# Mutating a minibinder against an archaeal KH domain-containing protein

The target is a KH domain-containing protein from Archaea, possibly a single domain of it. The binding site lies near its N-terminus, on a loop and the flanking helical residues.

Target sequence: MKAPICNVCLKSDVLCSKCEEKLENGEISELEIEVSRTLKDLSSEYGSLRDSEILHVYDTENVVIIVTAEGDGAKVVGRSGEIVKKVAEEIDKSIRVVERSKDDRDVIKGLLSPAEVQSINTVFSPEGEYKKVVVSDEYEGKINLSEDEFEEIIEEITGTKYELSFE

Starting minibinder, 87 residues: NEAEQEEDLPDKNTGLSEGEKKRKLRELAAREVEIMEDDIDEISPAEQRRMLRLAMRKILGLGSKAHLNFLWAAFLREKAKFLAARQ

All structures and binding changes here are computational predictions, not laboratory measurements.

At the start, binder R31 and I35 on helix 1 meet target K11 to D13, while binder D39 and I43 in the following loop cover target N7 and V8. Helix 2 lays E47, R50, M51, L54 and K58 along target D13 to S17. Each step mutates the best design so far.

## Step 1: I59K

I59K is predicted to weaken binding and is not kept. On helix 2, isoleucine only grazes target D13, whereas lysine rests against it and forms a salt bridge. Binder R50 also gains a salt bridge to target E20. These apparently favorable contacts do not explain the loss.

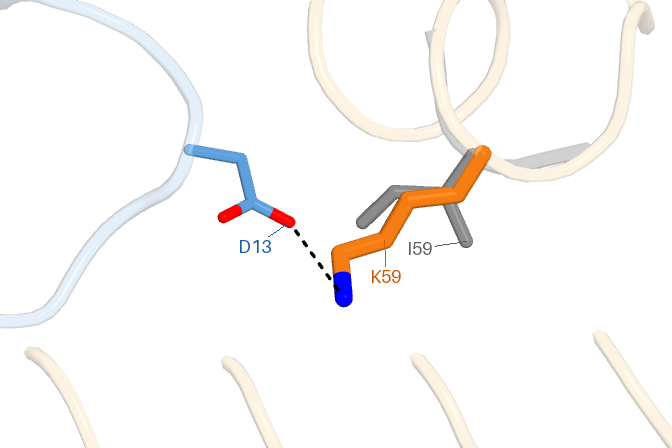
I59K beside target D13, with the old side chain gray, the new one orange and the target residue blue. Here and below, any dashes link polar atoms that lie close in one sampled model; some don't hold up in repeat predictions, and the text doesn't count them.

## Step 2: P45E

With P45E, computed binding goes up, and the mutation is carried forward. Neither residue makes a lasting target contact. Position 45 lies at the start of helix 2, where a negative charge may suit the helix dipole, so the benefit could be indirect.

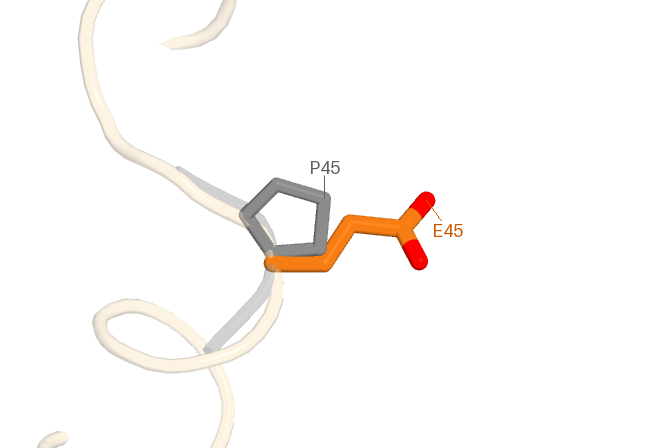
P45E, with no target residue close enough to draw.

## Step 3: I59K

Repeated on the design carrying P45E, I59K again gives a poorer predicted binder and is dropped. Packing against target D13 gives way to a salt bridge with it. The charge pair may not repay the cost of stripping water from lysine and losing a hydrophobic side chain.

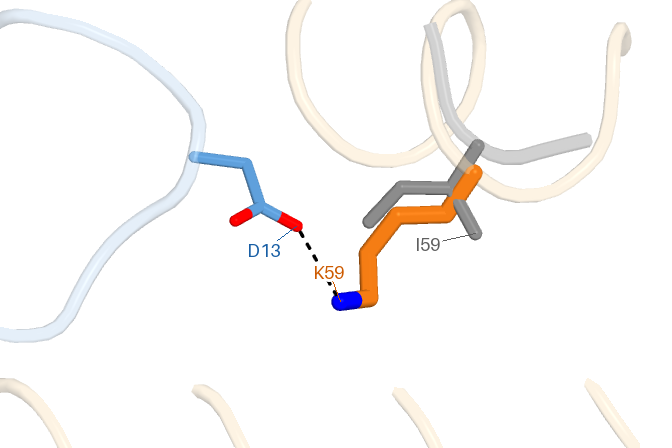
I59K next to target D13.

## Step 4: L54I

L54I is predicted to diminish binding sharply, so leucine stays. This helix 2 residue sits against target V14, but the isoleucine variant cannot be placed reliably on the target. The two side chains are equal in size, which suggests that branching near the backbone spoils the fit or the helix.

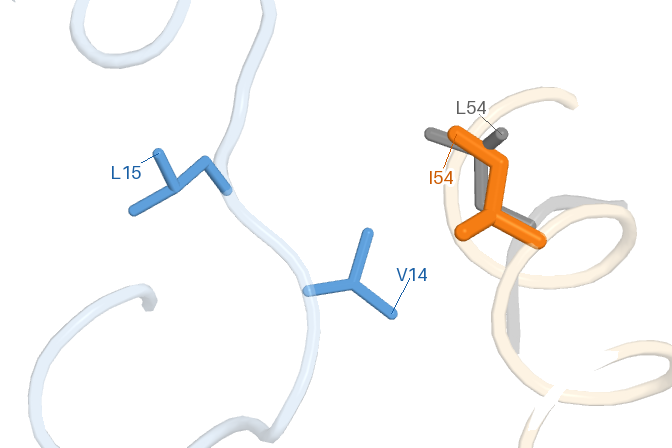
L54I with target V14 and L15.

## Step 5: F70Y

F70Y leaves computed binding essentially unchanged and is not adopted. Neither ring at this helix 3 position holds a contact with the target, so the added hydroxyl probably has little bearing on the interface.

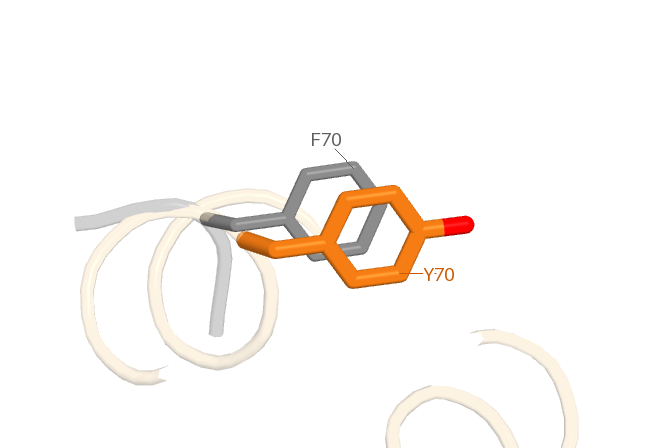
F70Y, with no target residue within drawing range.

## Step 6: K58A

Computed binding goes down with K58A, and lysine is retained. From helix 2, it lies against target D13 and hydrogen-bonds to that residue's backbone. Alanine does neither and only brushes target V14, so the position likely needs reach and a hydrogen-bond donor.

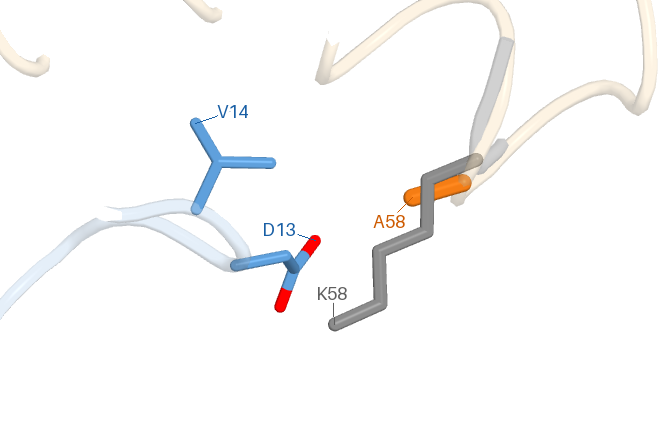
K58A with target D13 and V14.

## Step 7: E47K

E47K makes a much poorer predicted binder and is discarded. The helix 2 glutamate contacts target C16 and hydrogen-bonds to both the backbone and side chain of target S17. The variant has no dependable bound arrangement, plausibly because the lysine side chain cannot accept those hydrogen bonds.

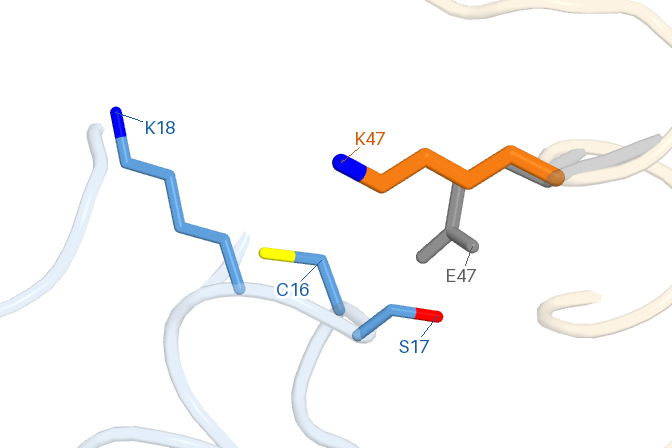
E47K laid onto the earlier design's pose, with target C16, S17 and K18.

## Step 8: Q48K

Q48K is predicted to weaken binding greatly, and glutamine remains. Q48, on helix 2, has no persistent target contact, yet with lysine the binder's placement becomes uncertain. The contacts offer no explanation.

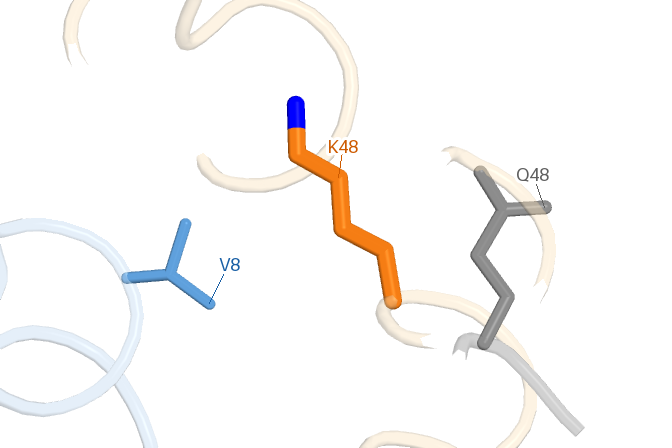
Q48K with target V8.

## Step 9: R31H

Under R31H, computed binding goes down, leaving the best design so far unchanged. Arginine on helix 1 forms a salt bridge with target D13, while histidine keeps no regular target contact. Being shorter and mostly neutral, it is probably a poor partner for the carboxylate.

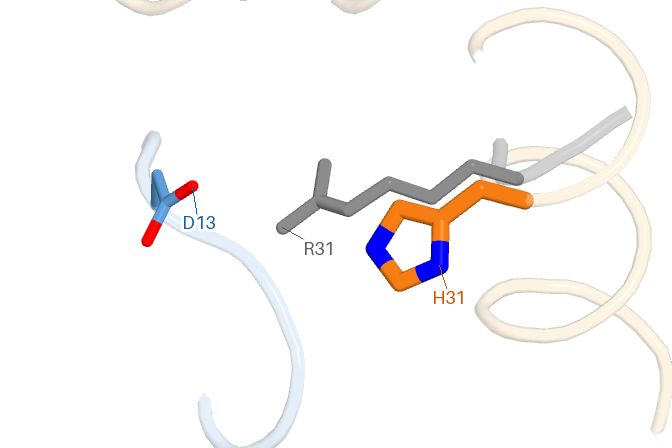
R31H with target D13.

## Step 10: L54A

L54A yields a far poorer predicted binder and is set aside. Alanine still touches target V14, as leucine does, but offers much less hydrophobic surface. Together with L54I, this suggests that both size and shape matter here.

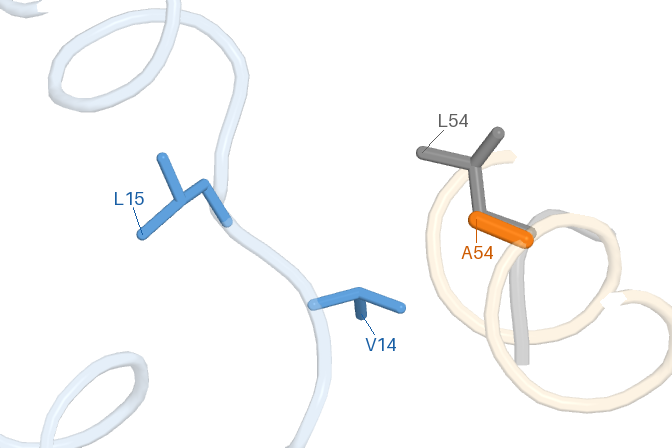
L54A near target V14 and L15.

## Step 11: I35T

I35T is predicted to diminish binding and is not kept. At this helix 1 position, both residues lie against target K11 and S12 and make a backbone hydrogen bond to K11. The unchanged contacts leave the result unexplained, although threonine's smaller, more polar side chain may pack less well.

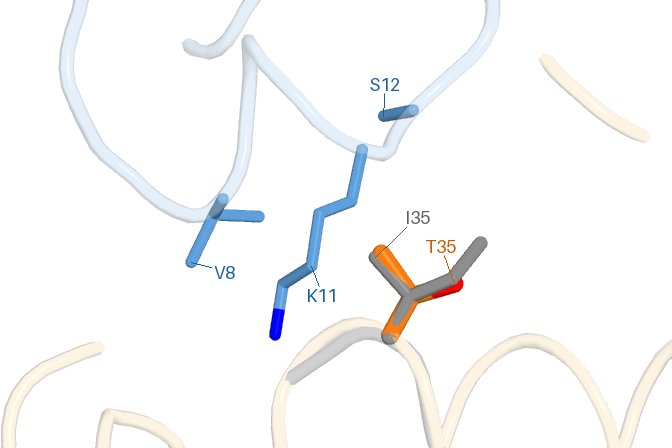
I35T with target V8, K11 and S12.

## Step 12: R50I

Computed binding goes down steeply with R50I, so arginine stays. From helix 2, it hydrogen-bonds to the backbone of target L15 and to target S17, against which it also rests. No trustworthy complex emerges with isoleucine, whose short, nonpolar side chain presumably cannot replace these bonds.

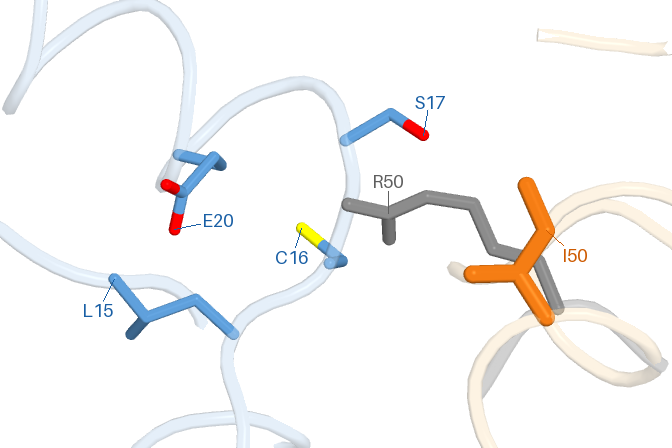
R50I laid onto the earlier design's pose, with target L15, C16, S17 and E20.

## Step 13: E37K

E37K is predicted to boost binding and joins P45E in the best design so far. The helix 1 glutamate only skims target K11, and lysine has no stable target contact. Elsewhere, binder D38 gains a salt bridge with target K11, and binder K58 settles against target V14. Removing a competing negative charge may free K11 to pair with D38.

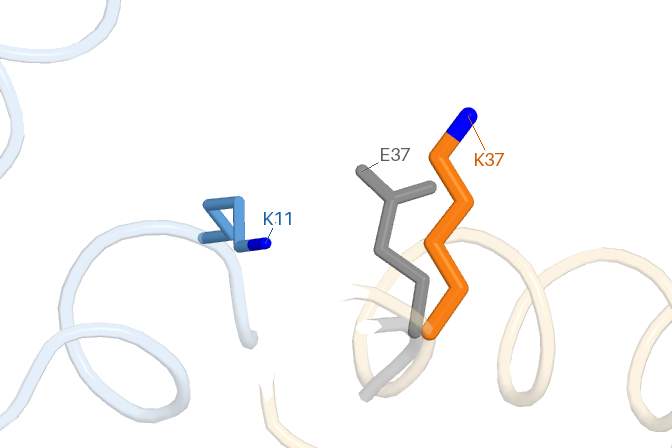
E37K with target K11.

## Step 14: E32Y

E32Y gives a better predicted binder and is carried forward. Glutamate at this helix 1 position has no consistent hold on the target. Tyrosine lies against target S12 and hydrogen-bonds to the backbone and side chain of target D13. These additions appear to outweigh the packing that binder K58 loses with target D13 and V14.

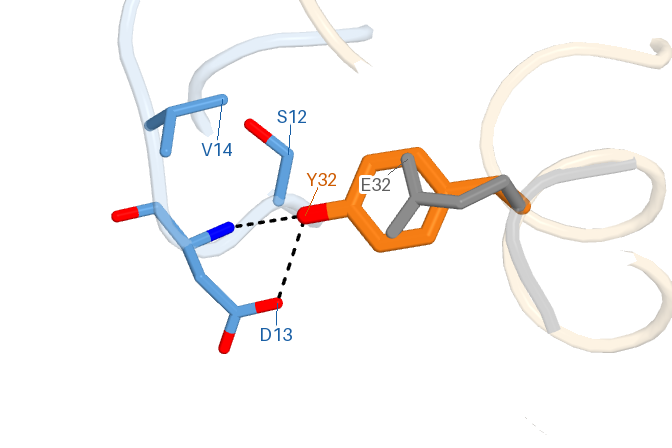
E32Y with target S12, D13 and V14.

## Step 15: Y32M

Y32M is predicted to weaken binding substantially, so tyrosine remains. Methionine keeps none of its contacts with target S12 and D13. Binder I35 replaces I43 against target V8, and binder K58 regains packing with target D13. Both glutamate and methionine fare worse than tyrosine, suggesting that a ring bearing a hydroxyl donor suits this loop.

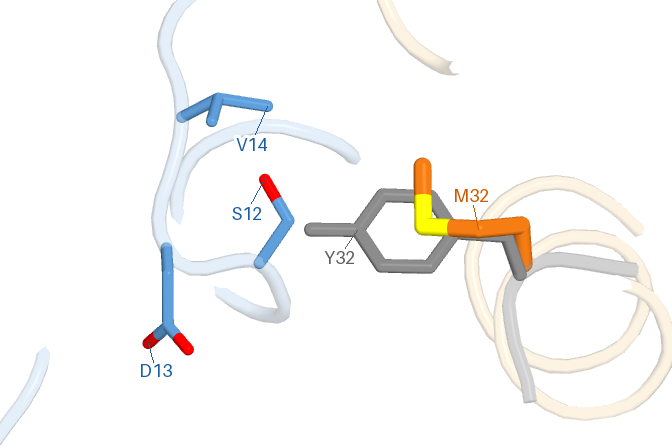
Y32M with target S12, D13 and V14.

## Step 16: I59F

With I59F, computed binding goes down, and isoleucine is retained. Both residues lean on target D13, and binder D39 gains packing with target N7, so the contacts do not account for the loss. Since lysine also fares worse, a compact hydrophobic residue may fit best.

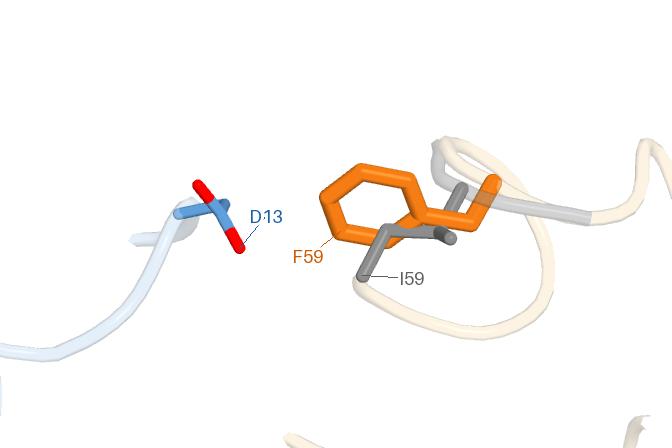
I59F beside target D13.

## The best design: E32Y/E37K/P45E

The best design overall carries E32Y/E37K/P45E. It is a far better predicted binder than the start, and its interface is modelled with confidence.

Final sequence: NEAEQEEDLPDKNTGLSEGEKKRKLRELAARYVEIMKDDIDEISEAEQRRMLRLAMRKILGLGSKAHLNFLWAAFLREKAKFLAARQ

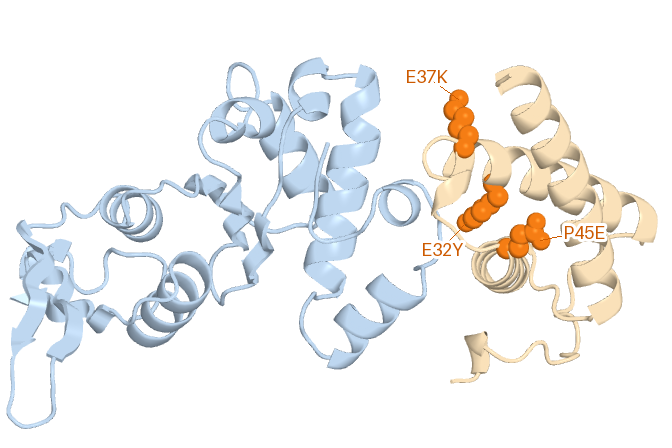
The final complex, with the target pale blue, the binder pale orange and the E32Y/E37K/P45E side chains as orange spheres.

## What this target wants from a binder

The predictions favor hydrogen-bond donors around target D13: arginine at binder position 31, tyrosine at 32 and lysine at 58. Around target S17, they favor a glutamate acceptor at binder position 47 and an arginine donor at 50.

Hydrophobic packing complements these polar anchors, with binder L54 against target V14 and binder I35 against target K11 and S12. Binder D38, D39, I43 and M51 also contact the target in the model, but their preferences are untested. Away from direct contact, the predictions favor lysine at binder position 37 and glutamate at 45.

They disfavor shrinking binder L54 or moving its branch point, making I35 polar, removing the polar anchors, and placing lysine at 47 or 48. At binder position 59, isoleucine is preferred to both phenylalanine and lysine, even though lysine adds a salt bridge.